Redesigning a minibinder against the DUF3850 domain-containing protein from Enterococcaceae

The target is the DUF3850 domain-containing protein from Enterococcaceae, and the binder is a minibinder of 82 residues.

Target sequence: MKDIRYKNQRIVHDLKIDPRYFRDLELGSKTFEVRKDDRPFRINDMLLLQSFDVKNQEYTGSTVFASVVGIFGRADHEKDYVKEGYVILSIEIIKTRYVMD

Starting binder sequence: GPPIRVRVTDAEDQTVEVYVADNTVYVVFRNNGELRAFEFELPEDEAYDVDVFFRSEDGDLDLVIIIRNADGEIVVRLEVEQ

Every structure and every change in binding described here is computed, not measured.

1. The first round makes two mutations in the binder, Y19N on strand 2 and Y26F on strand 3. As for Y19N with Y26F, the binder ends up binding far worse, according to the predictions, so the starting design remains the current lead. In the lead, binder Y19 lies against target F65, K95 and R97, while binder Y26 covers target M46, F65 and I94. The model finds no reliable placement for the variant, so its new contacts cannot be read. Asparagine is small and polar and has no ring to lay on F65, which may contribute, but the two mutations are not separated.

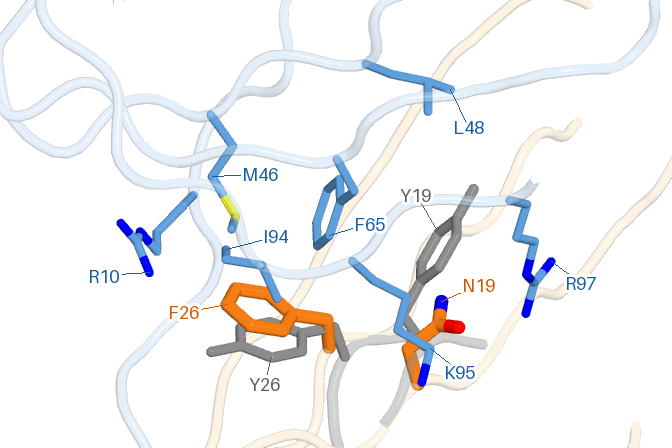
Close-up of Y19N and Y26F, with the variant laid onto the earlier design's pose: old side chains are gray, new ones orange, and target residues, among them F65, I94, K95 and R97, blue. Here and below, any dashes link polar atoms that lie close in one sampled model; the discussion ignores those that don't recur across predictions.

2. The second round changes three neighbours on binder strand 2: E17A, V18S and Y19D. The effect of E17A, V18S and Y19D together on binding is predicted to be strongly negative, and the lead is unchanged. Binder E17 originally forms a salt bridge with target R97, and the backbone of V18 hydrogen-bonds to the same residue. A17 only grazes F65, and S18 keeps no lasting contact. D19 does gain salt bridges to K95 and R97, but it gives up the contact with F65. The new charge pairs probably do not repay the lost aromatic surface and the lost E17 pairing.

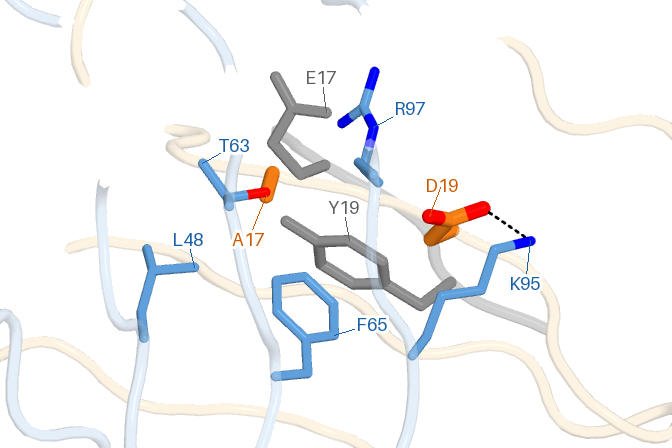
Close-up of Y19D and E17A, with target residues L48, T63, F65, K95 and R97.

3. The third round combines Y19D on binder strand 2 with L35M and F40D on strand 4. In the Y19D, L35M and F40D variant, recognition of the target is modelled as poorer, and none of the three is kept. D19 again pairs with target K95 and R97 without touching F65. M35 keeps its backbone pairing with target V12 and its contact with L48, but loses D14. F40 had rested on target Y6, and D40 holds nothing steadily. The binder also shifts, and L42 and V75 both come away from target I4. A plausible reason is that aspartate is a poor substitute for an aromatic side chain beside Y6.

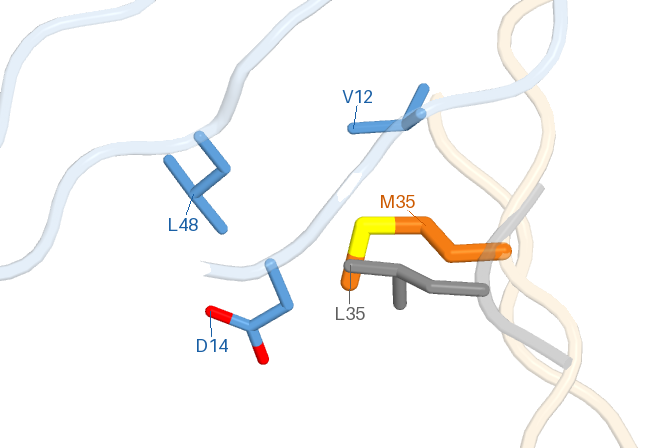
Close-up of L35M, with target residues V12, D14 and L48.

4. The fourth round introduces V20L and A21D on binder strand 2 and E39Q on strand 4. For the V20L, A21D and E39Q variant, binding to the target probably deteriorates, and by a wide margin in the predictions; the lead stands. Position 20 scarcely meets target K95 either way. A21 sits against target I94, and D21 merely brushes it. E39 matters in several ways: its backbone pairs with target K7, its side chain lies along K7, and its carboxylate forms a salt bridge with R10. Q39 retains only a hydrogen bond to R10. Glutamine has no charge to offer these basic residues, which may explain part of the loss, though A21D could share the blame.

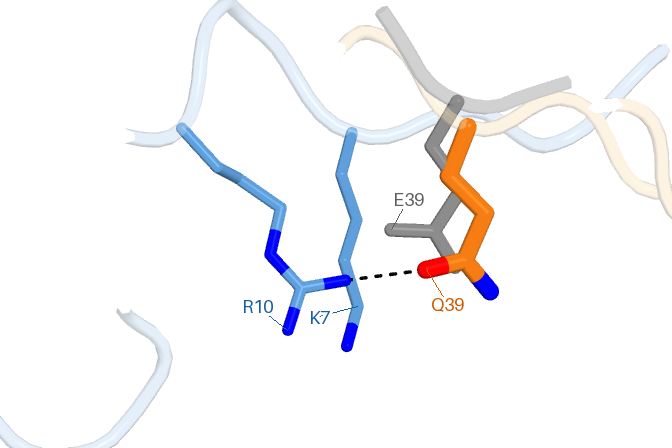
Close-up of E39Q, with target residues K7 and R10.

5. The fifth round pairs Y26L on binder strand 3 with R36I on strand 4. Predicted affinity for the Y26L and R36I variant goes down sharply, so Y26 and R36 both stay. L26 still reaches target M46 and F65 but no longer I94. R36, which hydrogen-bonds to target Q9 and lies over Q9 and I11, becomes an isoleucine that touches Q9 alone. Leucine lacks the broad, flat ring of tyrosine, and that probably leaves the M46, F65 and I94 patch less well covered. The separate cost of R36I cannot be told from this round.

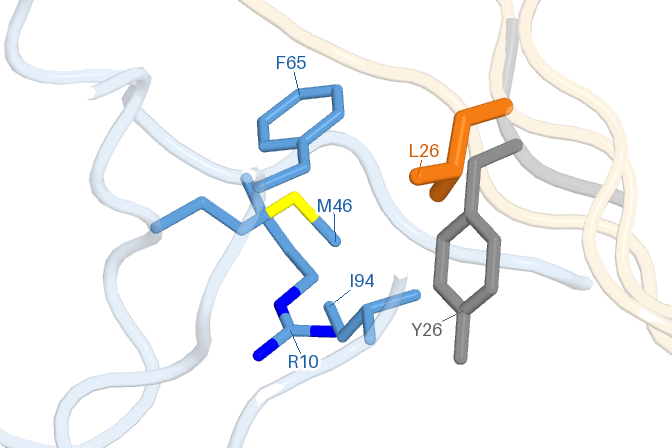
Close-up of Y26L, with target residues R10, M46, F65 and I94.

6. The sixth round brings together Y19D on binder strand 2 and A37M and F40W on strand 4. As for Y19D, A37M and F40W, the binder ends up binding far worse in the model, and the lead is retained. In that lead, A37 is a small residue whose backbone pairs with the backbone of target R10, while F40 rests on target Y6. No trustworthy placement emerges for the variant, so the fate of these contacts is unknown. Methionine is much bulkier than alanine, and it may not fit where the two strands run close together, but three simultaneous mutations leave the cause open.

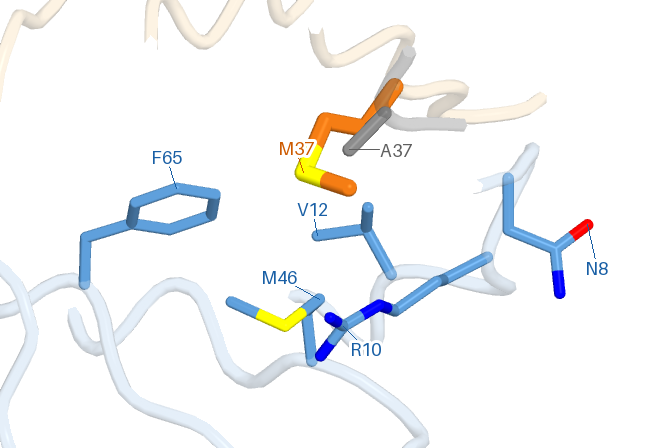
Close-up of A37M, with target residues N8, R10, V12, M46 and F65.

7. The seventh round tests Y26I on binder strand 3 with R36Y and E39T on strand 4. The effect of Y26I, R36Y and E39T on binding is predicted to be strongly negative, and the lead does not change. I26 still touches target M46, F65 and I94, and Y36 still lies over Q9 and I11, without the hydrogen bond to Q9. T39 keeps its backbone pairing with target K7 and bonds to R10, but it can form no salt bridge. The missing negative charge at 39 is a likely contributor. Since most contacts survive, the contact list alone does not account for so large a drop.

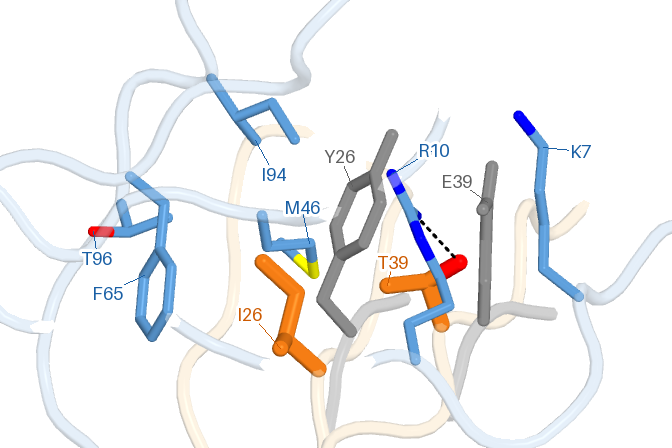
Close-up of E39T and Y26I, with target residues including K7, R10, M46, F65 and I94.

8. The eighth round joins Y19N on binder strand 2 to L35A on strand 4. In the Y19N and L35A variant, recognition of the target is predicted to be far poorer, and neither mutation is adopted. N19 reaches target F65 but loses K95 and R97. L35 had covered target V12, D14 and L48; A35 keeps the backbone pairing with V12 and little else. Both replacements are smaller than the residues they displace, so the interface probably loses buried surface at two places at once.

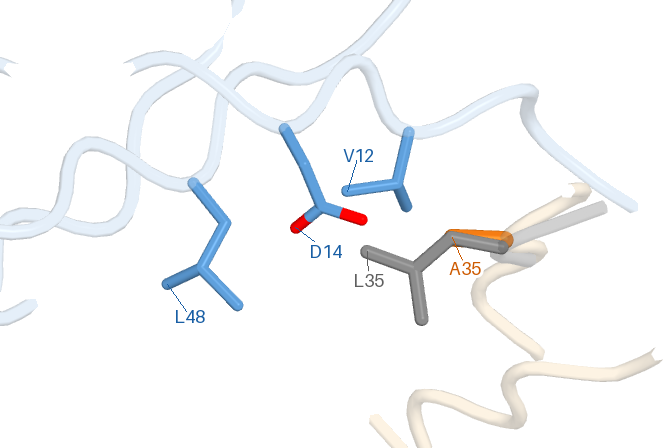
Close-up of L35A, with target residues V12, D14 and L48.

9. The ninth round makes V18I on binder strand 2, V28A on strand 3 and E39Y on strand 4. For the V18I, V28A and E39Y variant, binding to the target probably deteriorates, with a large computed loss, and the lead carries on. In the lead, the backbone of V18 bonds to target R97, V28 sits on F65, and E39 engages K7 and R10. The variant has no dependable modelled pose, so nothing can be said of its new contacts. Tyrosine cannot supply the negative charge that E39 presents to two basic residues, which is one possible reason among the three mutations.

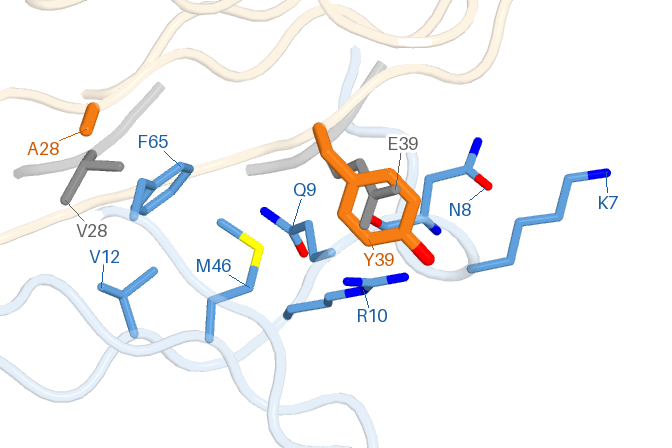
Close-up of E39Y and V28A, with target residues including K7, R10, V12 and F65.

10. The tenth round places two tryptophans on binder strand 4, E34W and E39W. Predicted affinity for the E34W and E39W variant goes down, and both glutamates remain in the lead. W34 lies against target I11, just as E34 did. W39 spreads over target N8, Q9, R10 and M46, a wider contact than before, but the backbone pairing with K7 and the salt bridge with R10 are gone. The extra surface apparently does not make up for the lost charge and pairing at position 39.

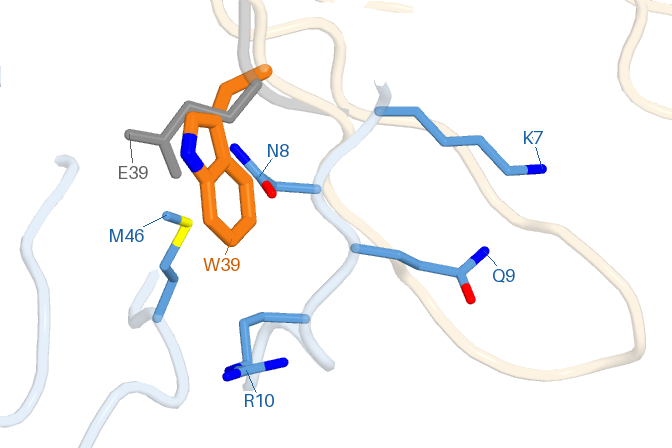
Close-up of E39W, with target residues K7, N8, Q9, R10 and M46.

11. The eleventh round combines Y19H on binder strand 2 with L42E in the loop after strand 4. As for Y19H and L42E, the binder ends up binding far worse in the predictions, and the lead keeps Y19 and L42. H19 touches target F65 but not K95 or R97. L42 had rested on target I4; E42 finds no stable partner, and V75 also loses I4. A charged glutamate is poorly suited to a greasy isoleucine, which may explain the loss around I4, while the share due to Y19H stays unresolved.

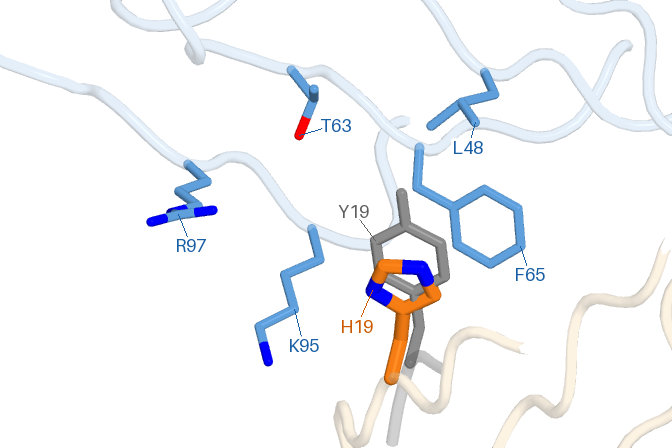
Close-up of Y19H, with target residues L48, T63, F65, K95 and R97.

12. The twelfth round swaps hydrophobic side chains: Y19L on binder strand 2, with L35V and A37L on strand 4. The effect of Y19L, L35V and A37L on binding is predicted to be strongly negative, so the lead is kept. The starting contacts are Y19 with target F65, K95 and R97, L35 with V12, D14 and L48, and the backbone of A37 with R10. The model cannot place the variant with confidence. Greasiness alone evidently does not rescue this combination; shape may matter, since leucine lacks a ring at 19 and is bulky at 37.

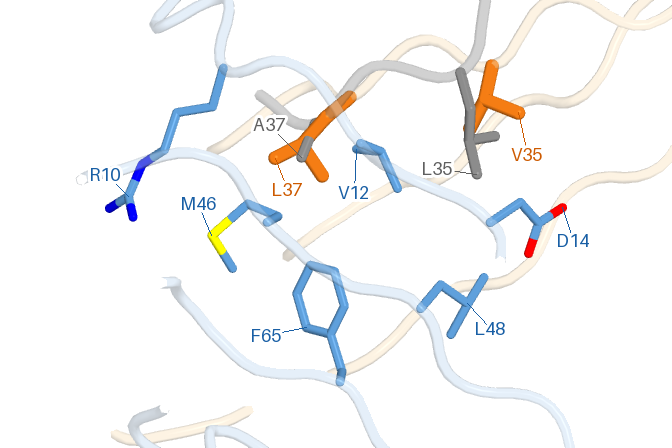
Close-up of A37L and L35V, with target residues including R10, V12, D14 and L48.

13. The thirteenth round makes E41Q at the end of binder strand 4 and P43Q in the following loop. In the E41Q and P43Q variant, recognition of the target is predicted to be essentially intact, and with no gain the lead is not replaced. E41 had paired through its backbone with target R5, and P43 had touched I4; neither glutamine makes a steady contact. L42 and V75 also leave I4, and the salt bridge from binder E46 to target K2 disappears. This edge of the interface probably adds little to predicted binding in the current lead, given how much contact is lost at no apparent cost.

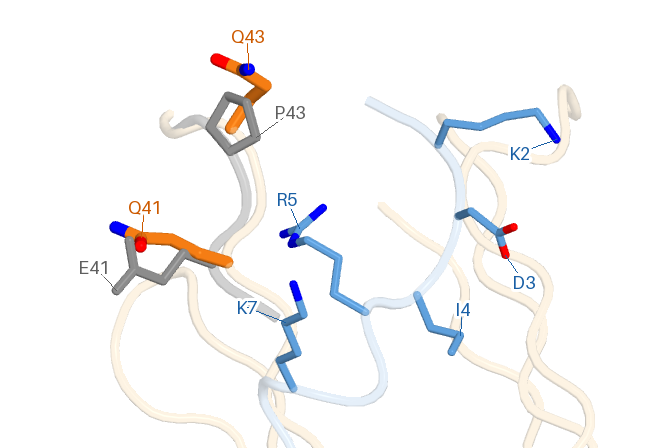
Close-up of E41Q and P43Q, with target residues K2, D3, I4, R5 and K7.

14. The fourteenth round pairs A21G on binder strand 2 with V28M on strand 3. For the A21G and V28M variant, binding to the target probably deteriorates, according to the model, and the lead stays put. G21 has no side chain to set against target I94, where A21 had been. M28 extends further than valine, touching target V12 and L48 as well as F65. The added contacts do not bring a better prediction. One possible reason is that glycine loosens the strand while surrendering the I94 contact, but V28M has not been tested apart from it.

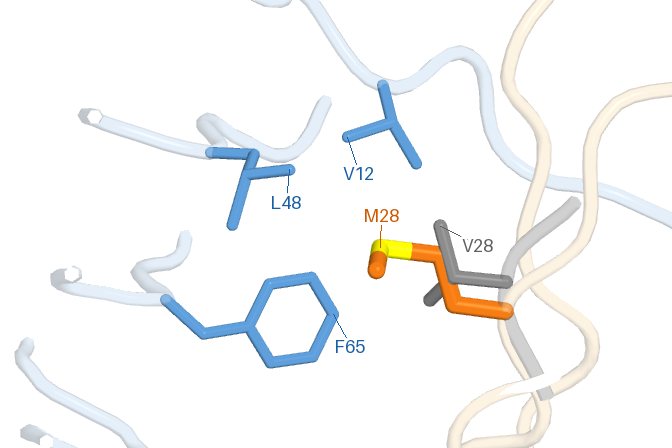
Close-up of V28M, with target residues V12, L48 and F65.

15. The fifteenth round sets E34D and A37L on binder strand 4 beside V75P on strand 7. Predicted affinity for the E34D, A37L and V75P variant goes down sharply, and all three are dropped. D34 loses target I11. L37 reaches V12 and F65 but no longer pairs with R10, and P75 moves from I4 to M1. The whole binder shifts: Y19 gains a hydrogen bond to target T63 yet leaves K95, Y26 leaves M46, and L35 loses its backbone pairing with V12. The larger leucine at 37 may push the paired strands out of register, although proline in a strand could also disturb the fold.

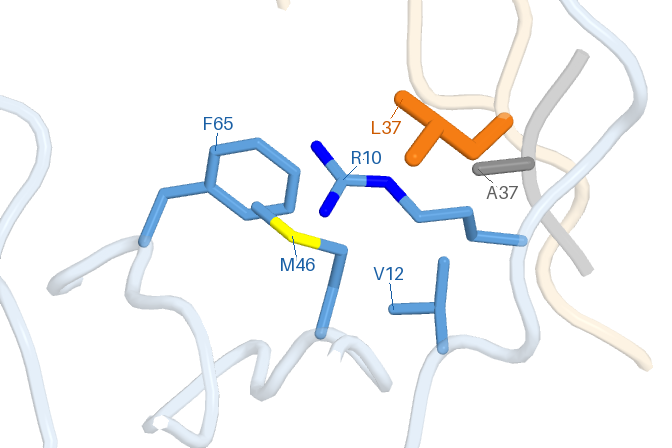
Close-up of A37L, with target residues R10, V12, M46 and F65.

16. The sixteenth round makes E34I and L35F on binder strand 4 and D45Y in the loop beyond it. As for E34I, L35F and D45Y, the binder ends up binding worse by prediction, and the lead is again unchanged. I34 barely meets target I11. F35 keeps its backbone pairing with V12 and its contact with V12 and D14, but not L48. D45 had formed a salt bridge with target K2, and Y45 hardly reaches it. Phenylalanine's different shape may suit the pocket around L48 less well than leucine's, though the other two mutations cloud the case.

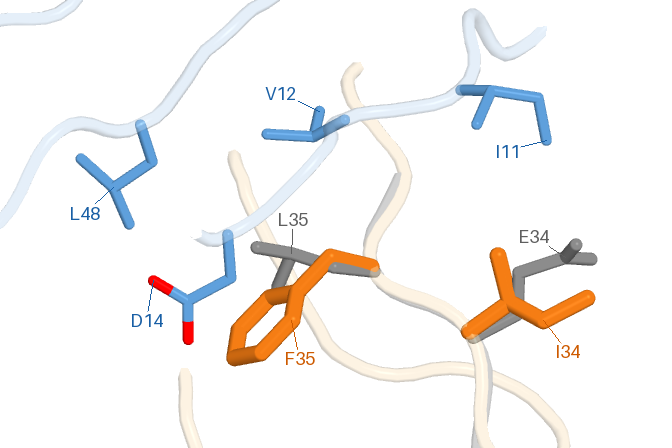
Close-up of L35F and E34I, with target residues I11, V12, D14 and L48.

17. The seventeenth round combines Y19F on binder strand 2 with V76L on strand 7. The effect of Y19F and V76L on binding is predicted to be positive, and both mutations enter the current lead. F19 retains target F65, K95 and R97 and adds L48. L76 only skims I4 and Y6, where V76 had sat on I4. Elsewhere, binder V28 now touches target V12 and E41 forms a salt bridge with K7, while E46 loses its bridge to K2. Phenylalanine keeps the ring and drops the polar hydroxyl, which probably suits the greasy F65 and L48, but V76L may also contribute.

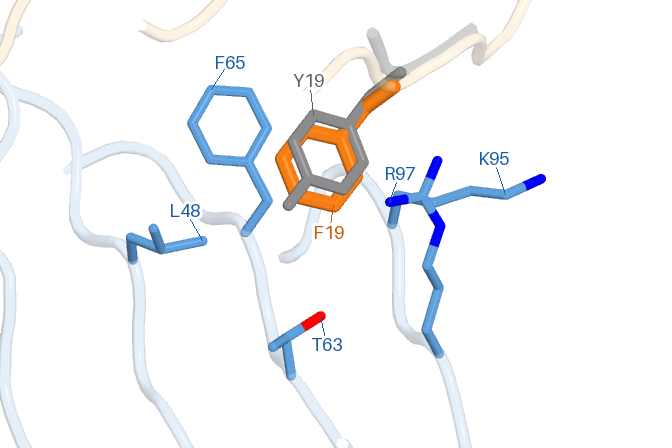
Close-up of Y19F, with target residues L48, T63, F65, K95 and R97.

18. The eighteenth round starts from that new lead and makes Y48F on binder strand 5 and V75R on strand 7. In the Y48F and V75R variant, recognition of the target is predicted to be better, so both are carried forward. F48 rests on target I4 as Y48 did. R75 also stays on I4 and adds a salt bridge with target D3. Nearby, P43 now touches D3 and L76 settles on I4. The pairing of arginine's positive charge with the aspartate is the likeliest benefit visible in the contacts, though the round does not isolate it from Y48F.

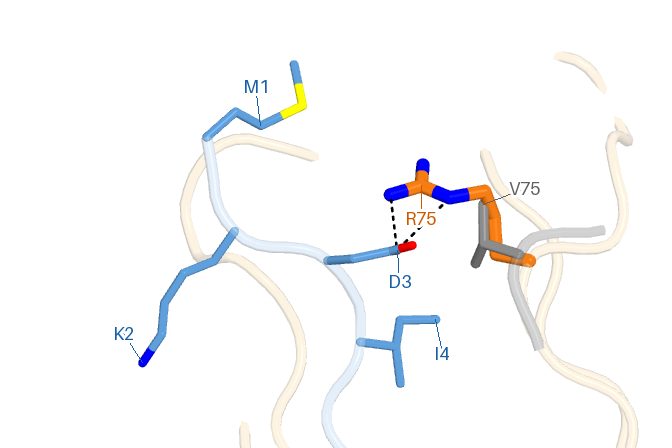
Close-up of V75R, with target residues M1, K2, D3 and I4.

19. The nineteenth round changes three binder positions: R36V on strand 4, D51T on strand 5 and L78K on strand 7. For the R36V, D51T and L78K variant, binding to the target probably improves, in the model's estimate, and all three join the lead. V36 lies against target Q9, whereas R36 had hydrogen-bonded to Q9 and touched I11. Position 51 makes no steady contact before or after, and K78 stays on target Y6 as L78 did. The contacts do not explain the gain. Valine does favour strands, so a steadier strand 4 is one possibility.

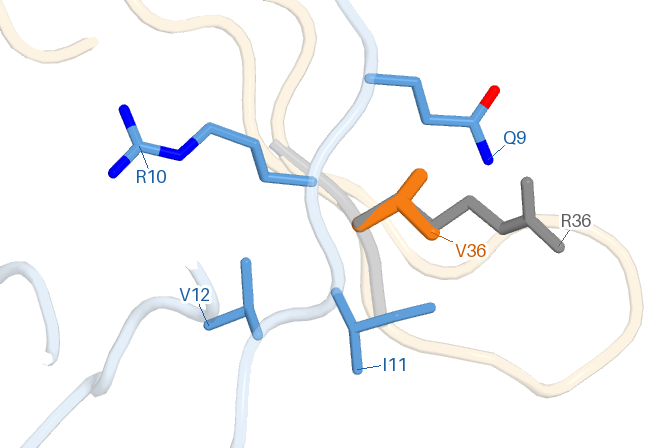
Close-up of R36V, with target residues Q9, R10, I11 and V12.

The best design overall is the one from the nineteenth round, predicted to bind far better than the starting design. It carries Y19F, R36V, Y48F, D51T, V75R, V76L and L78K.

Final binder sequence: GPPIRVRVTDAEDQTVEVFVADNTVYVVFRNNGELVAFEFELPEDEAFDVTVFFRSEDGDLDLVIIIRNADGEIRLRKEVEQ

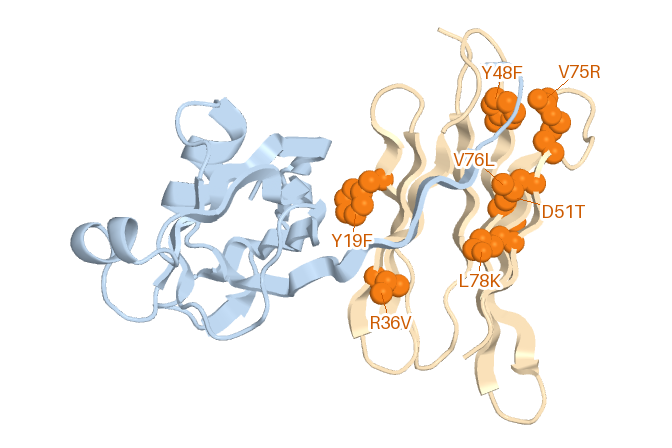
The whole final complex, with the target in pale blue, the binder in pale orange, and the side chains that differ from the start as orange spheres.

What this target wants from a binder, as far as the predictions go, begins with an aromatic residue at binder position 19, set over target F65, L48, K95 and R97. Phenylalanine is favored there; asparagine, aspartate, histidine and leucine all appear in variants that fare worse, though always alongside other mutations. Tyrosine at 26 covers M46, F65 and I94, and no tested replacement comes out ahead. Leucine at 35, against V12, and a small alanine at 37, where the backbone pairs with R10, are likewise best left alone.

Charge should answer charge. Glutamate at 39 faces target K7 and R10, and every variant that replaces it is predicted to be worse, even when a larger side chain touches more of the target. Glutamate at 17 pairs with R97, and its one tested loss comes in a poor combination. Arginine at 75 suits D3 and still reaches I4. Around I4, greasy residues at 42 and 48 fit well, and a charge at 42 is best avoided. The salt bridge from E46 to K2 looks dispensable, since it vanishes in a neutral round and in an improved one.

Position 36 tolerates valine, so its arginine is not essential. The predictions favor keeping the central strand pairing and the aromatic cover intact, then seeking gains at the edges. Because every round combines mutations, these remain leanings, not proofs for single residues.